# Side-chain replacements in a minibinder against a DUF1048 protein

The target is a DUF1048 domain-containing protein from Nocardioidaceae.

Target sequence: MPKWREEKKRYKQYKARKAQLPASYGETIDAVERYALRFGPATGESVVAMLEELIEIIEKGQKDNVTVREIVGDDPVRFADELLKRYPTNPWAAKEQQRLADTVNHVARSEA

Starting binder: SGESVRILRRVEDDRGEQFVRFFLSEAAEFAERVFGLSPAEQRARAERFLEENATQVLIMLSDEEYEQLLGVVLREIERAAAQ

Modelled complex:
């Protein structure tokens, strides 16, 4: 089974967890998700990991009767940006890294 | 095709225009490498292409939407073969 199928299963579980939250918390998660995905963690693993971190934060606050405002703070963009920066967002970076490695490995073989 | 337009719009709605341009550029380069292979090999390679370049989208797609996106890649191969 391809690795991304396991990531998809985790994503479905995240969606189910989100649906169980009170509306204000769910709408907050939706807003942060929409914002963050536009900049895009680079892989399925990083997307699902980011969303799992997000919902864990929100679920903990909701369970402890902490309001959305208290969880997110006065600057929702900063909250989302702090979350997002923990995950790679440049999907072509890995491609360029591989291109560099392949080129140098090829060159190095011609030196031997 | 209408299916290709719909799936690419879905991807744009989820990830934005820059990702769609990146994806299509990568698909075109990929197509140039594989258009000479058998149809079965082309499909297998196209599935691996999606795994390498699009899992951030694939995890959100239904099985039908996955097949539609795979169809976009296969059409790029057809375009490459026709040139």
């Amino acid at each position: 089974m391809p690795k991304w199928r396991e990531e998809k299963k985790r994503y479905k579980q995240y969606k189910a967890r989100k649906a169980q939250l009170p509306a204000s918390y769910g709408e907050t998660i939706d807003a942060v998700e929409r914002y963050a995905l536009r900049f895009g963690p680079a892989t399925g693993e990083s997307v699902v990991a980011m969303l799992e971190e997000l919902i864990e934060i929100i679920e903990k606050g909701q369970k402890d009767n902490v309001t959305v405002r208290e969880i997110v703070g006065d600057d929702p963009v900063r909250f989302a940006d702090e979350l997002l920066k923990r995950y790679p967002t440049n999907p072509w970076a890995a491609k360029e890294q591989q291109r560099l490695a392949d080129t140098v490995n090829h060159v190095a073989r011609s030196e031997a | 095709s209408g299916e290709s337009v719909r799936i690419l719009r879905r991807v744009e709605d989820d990830r934005g225009e820059q990702f769609v341009r990146f994806f299509l550029s990568e698909a075109a380069e990929f197509a140039e490498r594989v258009f000479g292979l058998s149809p079965a090999e082309q499909r297998a390679r196209a599935e691996r292409f999606l795994e390498e370049n699009a899992t951030q989208v694939l995890i959100m797609l239904s099985d039908e939407e996955y097949e539609q996106l795979l169809g976009v890649v296969l059409r790029e191969i057809e375009r490459a073969a026709a040139q």

All structures and binding outcomes here are predictions, with no experimental measurements behind them.

1. With R15F applied, predicted binding is enhanced. In binder helix 1, arginine hydrogen-bonds to the target backbone at L37, G40 and P41, whereas phenylalanine rests against L37. Nonpolar contact apparently suits this patch better. Binder I59 also gains contact with target Y11. This design becomes the current lead.

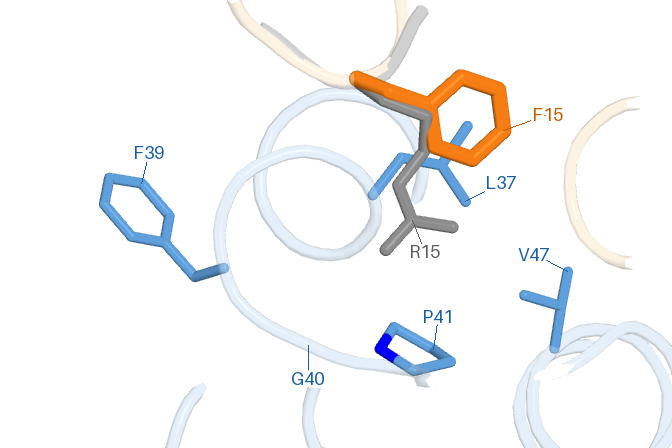
R15F beside target L37, G40 and P41, with the old side chain gray, the new one orange and target residues blue. Throughout, dashed lines are the polar contacts of just the one model drawn; the text counts only contacts that most of the models share.

2. Carrying T55S, the binder is expected to bind about as before. Serine in helix 4 keeps the hydrogen bond to the backbone of target G44 but, lacking threonine's methyl group, loses contact with target W4. That contact seems dispensable, though the replacement is not kept.

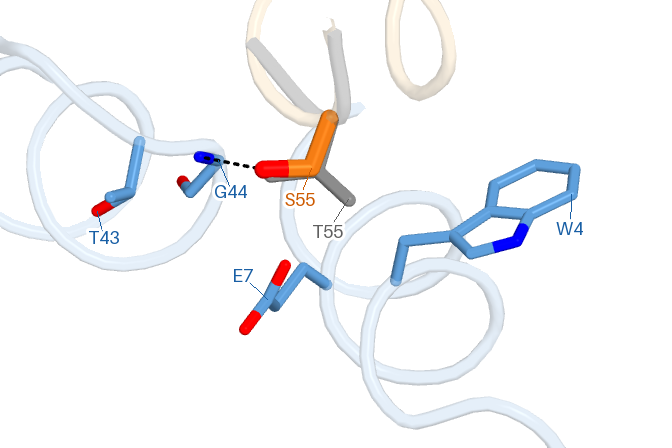
T55S with target W4 and G44.

3. For the Q18K+L58V variant, computed binding strength shrinks. In helix 2, lysine gives up glutamine's contact with target W92. The shorter valine in helix 4 still meets target W4, but neighbouring I59 loses target Y11 and V47. Either replacement could be responsible.

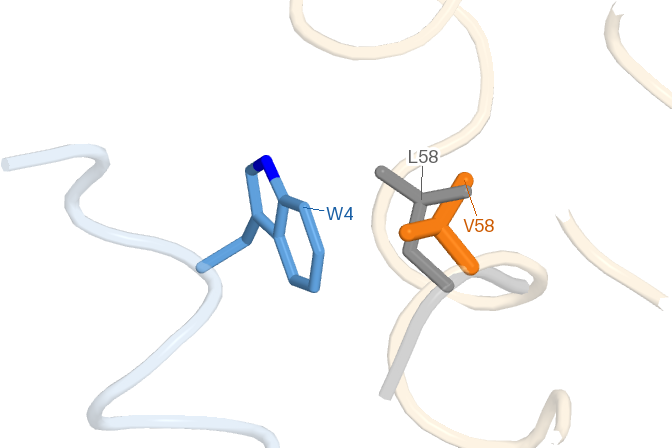
L58V with target W4.

4. E51V renders the binder less potent in the prediction. Glutamate in helix 3 both lies against target W4 and hydrogen-bonds to it, while valine keeps only the packing. This suggests that the indole NH favors a polar partner.

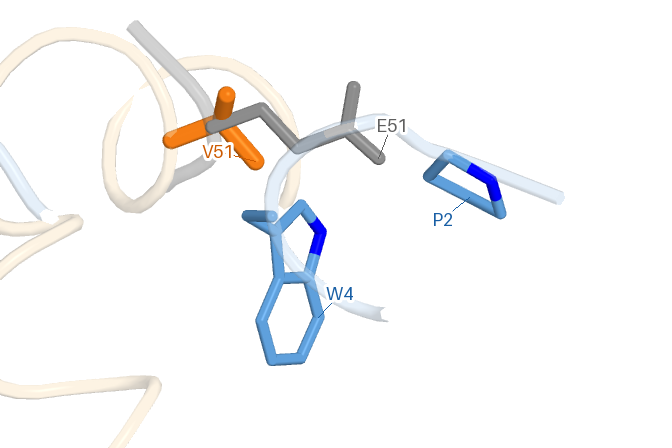
E51V with target P2 and W4.

5. D14E+I59Q: a far worse predicted binder. Binder position 14 only grazes the target either way. Q59 retains isoleucine's contacts with target E7, K8, G44 and V47 but loses Y11, and it hydrogen-bonds to the G44 backbone while binder T55 ceases to. A polar amide in a partly nonpolar site is the likelier cause, though it is not tested alone.

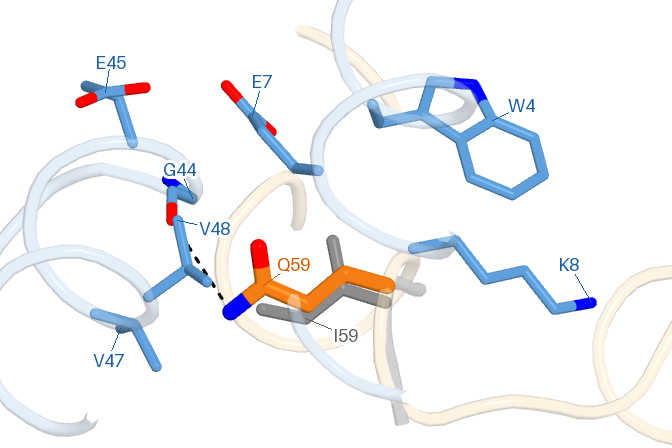
I59Q among target E7, K8, G44 and V47.

6. With L58F+L61E applied, modelled binding is greatly reduced. Phenylalanine still meets target W4 and adds a backbone hydrogen bond to target K8, while loop position 61 keeps its own. However, binder Q18, T55 and Q56 lose interactions with target W92, G44 and T43, respectively. The larger ring or the new charge may shift how the binder sits.

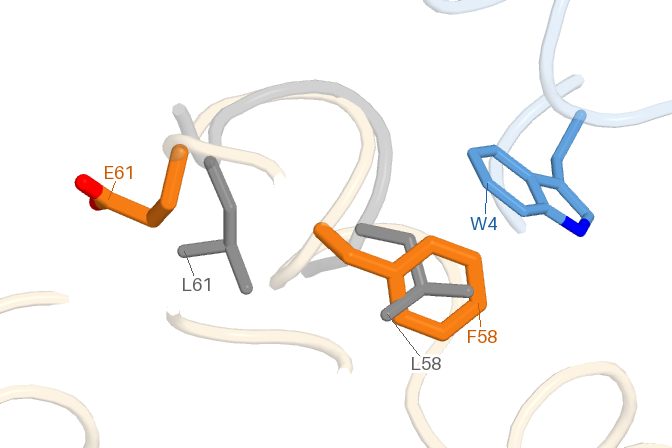
L58F+L61E with target W4.

7. Carrying L58I+I59L, the binder is predicted to bind less readily. Position 58 stays against target W4, while position 59 trades target V47 for V48. Binder T55 loses its hydrogen bond to target G44, and binder Q56 leaves target T43. Both replacements preserve size and nonpolar character, so side-chain shape probably matters here.

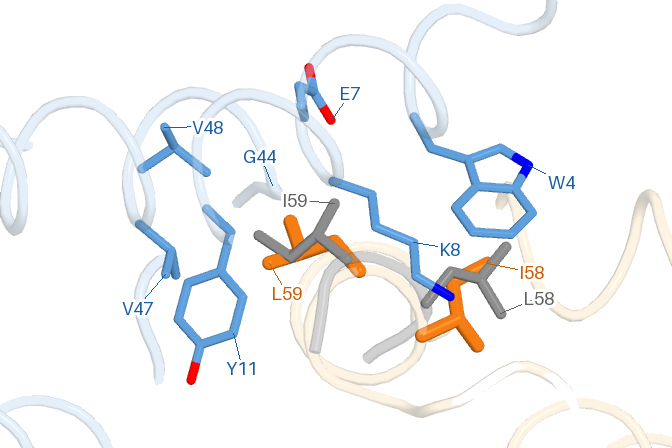
L58I+I59L with target W4, G44, V47 and V48.

8. For the D14L variant, predicted binding strength persists. Aspartate in helix 1 scarcely reaches target L37 and R38; with leucine, a backbone hydrogen bond to R38 appears, without evident benefit. The acid seems unnecessary, and the current lead is unchanged.

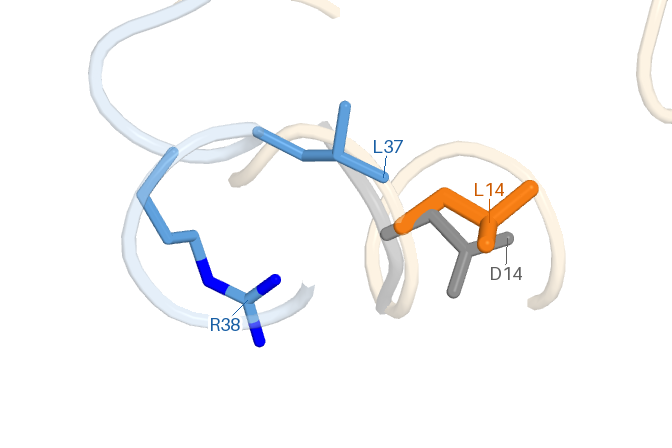
D14L with target L37 and R38.

9. D13S+E51I renders the modelled binder far less potent. Serine preserves the backbone hydrogen bond to target R38. Isoleucine, like valine earlier, touches target W4 without hydrogen-bonding to it, and binder T55 loses its bond to target G44. This fits a polar preference at position 51, although D13S may contribute.

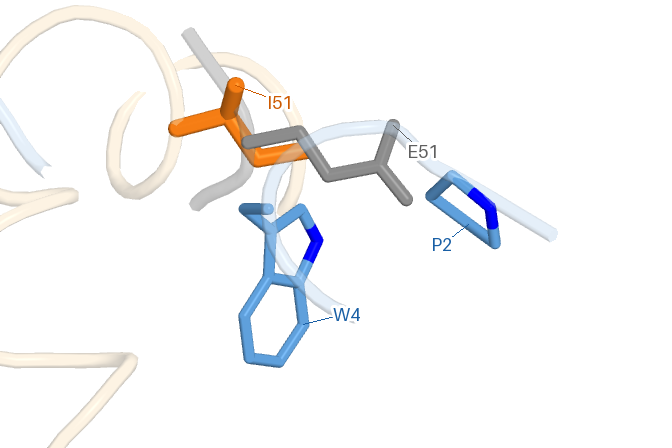
E51I with target P2 and W4.

10. F22K+E51P: a worse binder, as computed. Lysine in helix 2 stays against target W92 and forms a salt bridge with E96, but also approaches the target's positively charged R99. Proline forfeits the hydrogen bond to target W4 and may strain helix 3. The two effects cannot be separated.

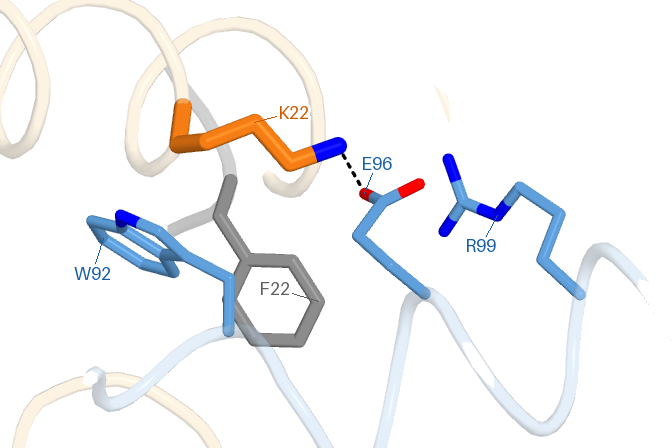
F22K with target W92, E96 and R99.

11. With E51N applied, binding is predicted to be maintained. Asparagine gives up packing against target W4 but keeps the hydrogen bond, the reverse of valine. The bond therefore appears the more useful interaction in this background. The current lead retains E51.

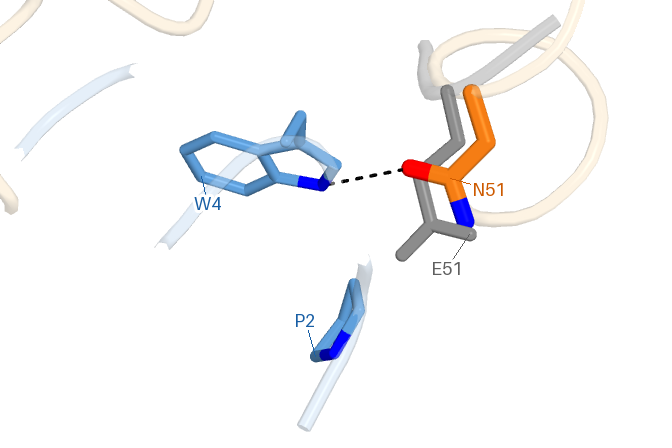
E51N with target P2 and W4.

12. Carrying E12A+I59M, the binder is expected to bind far less readily. Position 12 remains at the fringe of target R38. Methionine at 59 exchanges target Y11 for V48, and binder Q18 loses target W92. A flexible chain plausibly fits less well than branched isoleucine, but a cost from E12A cannot be excluded.

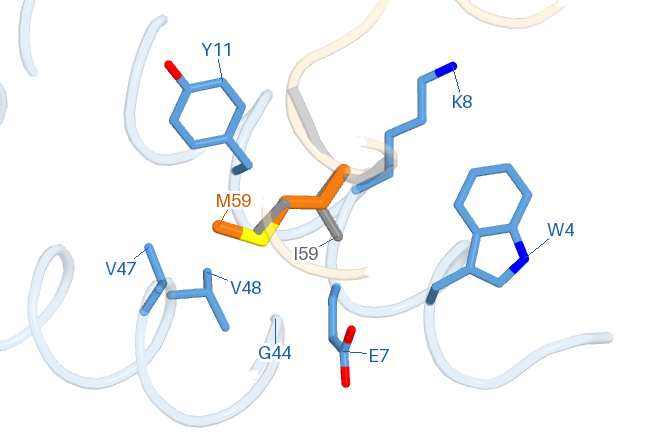
I59M among target Y11, G44, V47 and V48.

13. For the I59W variant, computed binding strength shrinks sharply. Isoleucine nestles among target E7, K8, Y11, G44 and V47. With tryptophan, the binder cannot be placed reliably, so no new contacts can be described. The ring is probably too large for this site.

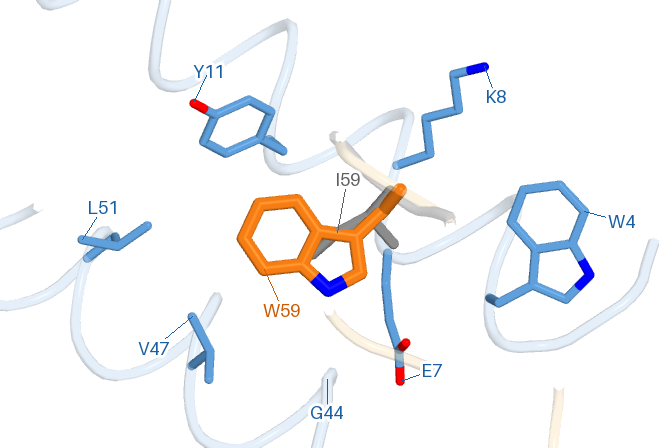
I59W with target E7, K8, Y11, G44 and V47.

14. D14L+Q18R renders the binder more potent in the prediction. L14 remains peripheral, and arginine, like glutamine, lies against target W92, possibly adding a cation–π interaction. Binder F15, F22 and E26 gain packing with target P41, P91 and K95, respectively, while binder I59 loses target Y11. Since D14L alone makes little difference, Q18R seems to matter, by itself or together with leucine. Both are carried forward with R15F as the current lead.

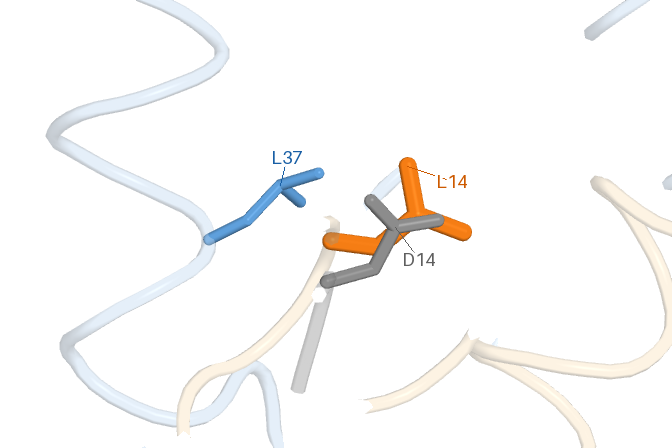
D14L with target L37.

15. L14E+M60E: a far worse predicted binder. Position 14 stays marginal. In helix 4, methionine touches target Y11, L37 and V47, whereas glutamate keeps only Y11 and sits near target E33. Binder D63 also loses its salt bridges to target R5 and K8. Charge repulsion and lost nonpolar contact at 60 offer the likeliest explanation, though L14E may share the cost.

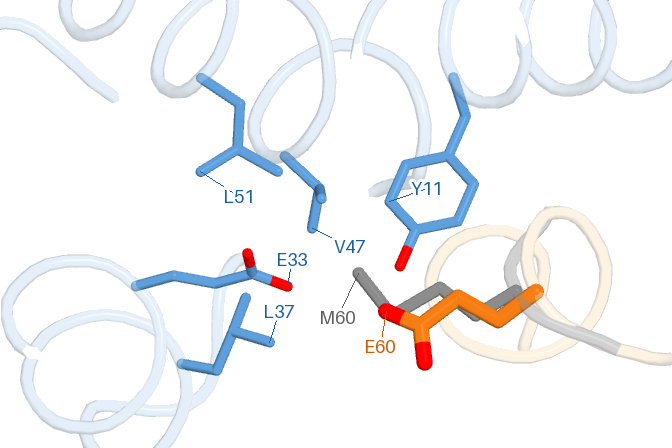
M60E among target Y11, E33, L37 and V47.

16. With E29H+I59L applied, modelled binding is greatly reduced. Position 29 hardly reaches target R99 in either form, and leucine meets the same target residues as isoleucine, so local contacts do not explain the drop. Elsewhere, binder F15 leaves target P41, and binder E26 loses its packing and salt bridge with target K95. New hydrogen bonds from binder E51 and N53 apparently do not compensate.

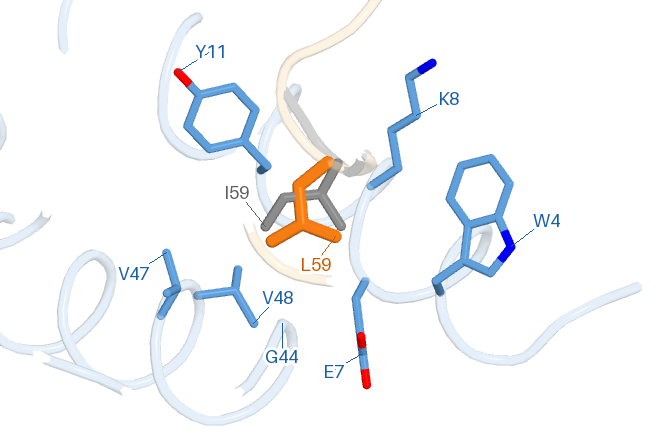
I59L among target E7, K8, G44 and V47.

17. Carrying F19L+M60L, the binder is expected to bind much as before. Leucine at 19 in helix 2 preserves contact with target W92, while leucine at 60 keeps target Y11 but loses L37 and V47. Glutamate loses those same contacts in design 15, which suggests that charge matters more than reach at position 60. Neither replacement is kept.

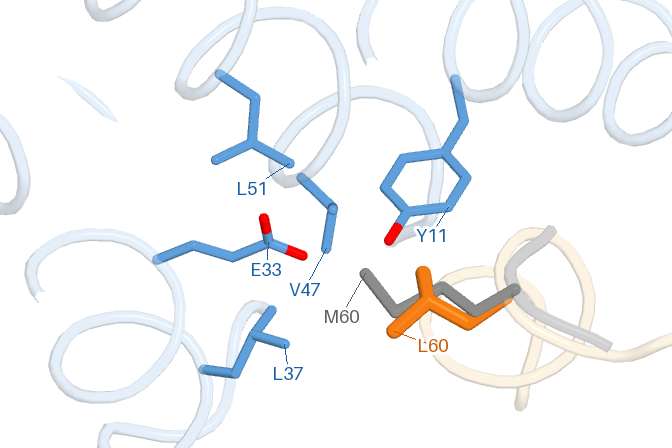
M60L among target Y11, E33, L37 and V47.

The best design overall is design 14, which carries D14L+R15F+Q18R. It is predicted to bind far better than the starting binder, with a confidently modelled interface.

Final binder: SGESVRILRRVEDLFGERFVRFFLSEAAEFAERVFGLSPAEQRARAERFLEENATQVLIMLSDEEYEQLLGVVLREIERAAAQ

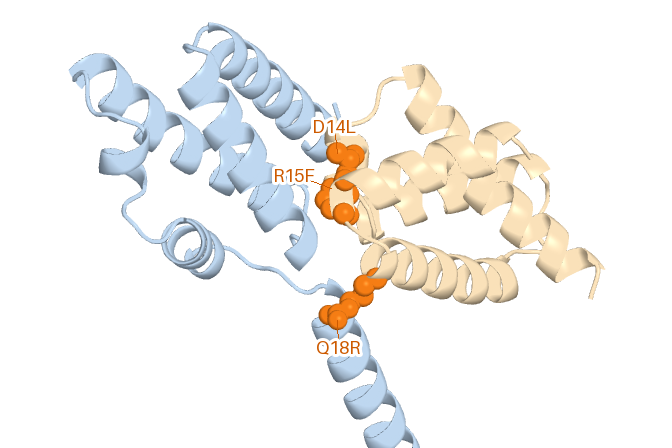
The final complex, with the target pale blue, the binder pale orange and the side chains of D14L+R15F+Q18R as orange spheres.

The predictions favor a binder whose helix 4 fits closely against the target. Isoleucine is preferred at binder position 59, among target E7, K8, G44 and V47. Every design replacing it fares worse, although only tryptophan is tested alone. Beside it, the favored choices are leucine at 58, against target W4, and a nonpolar methionine or leucine at 60, against target Y11. Backbone hydrogen bonds to the target from binder T55 and Q56, and salt bridges from binder D63 to target R5 and K8, surround this core, with serine tolerated at 55.

Further out, the predictions favor phenylalanine at binder position 15, against target L37 and P41. They also favor arginine at 18, tested only alongside L14, which joins binder F19 and F22 around target W92 while binder E26 pairs with target K95. Position 51 does best with glutamate or asparagine near target W4, although the final model shows only packing there. The choices to avoid are bulky, polar or differently shaped side chains at 59, nonpolar ones at 51 and, on the evidence of a paired replacement, a negative charge at 60 near target E33.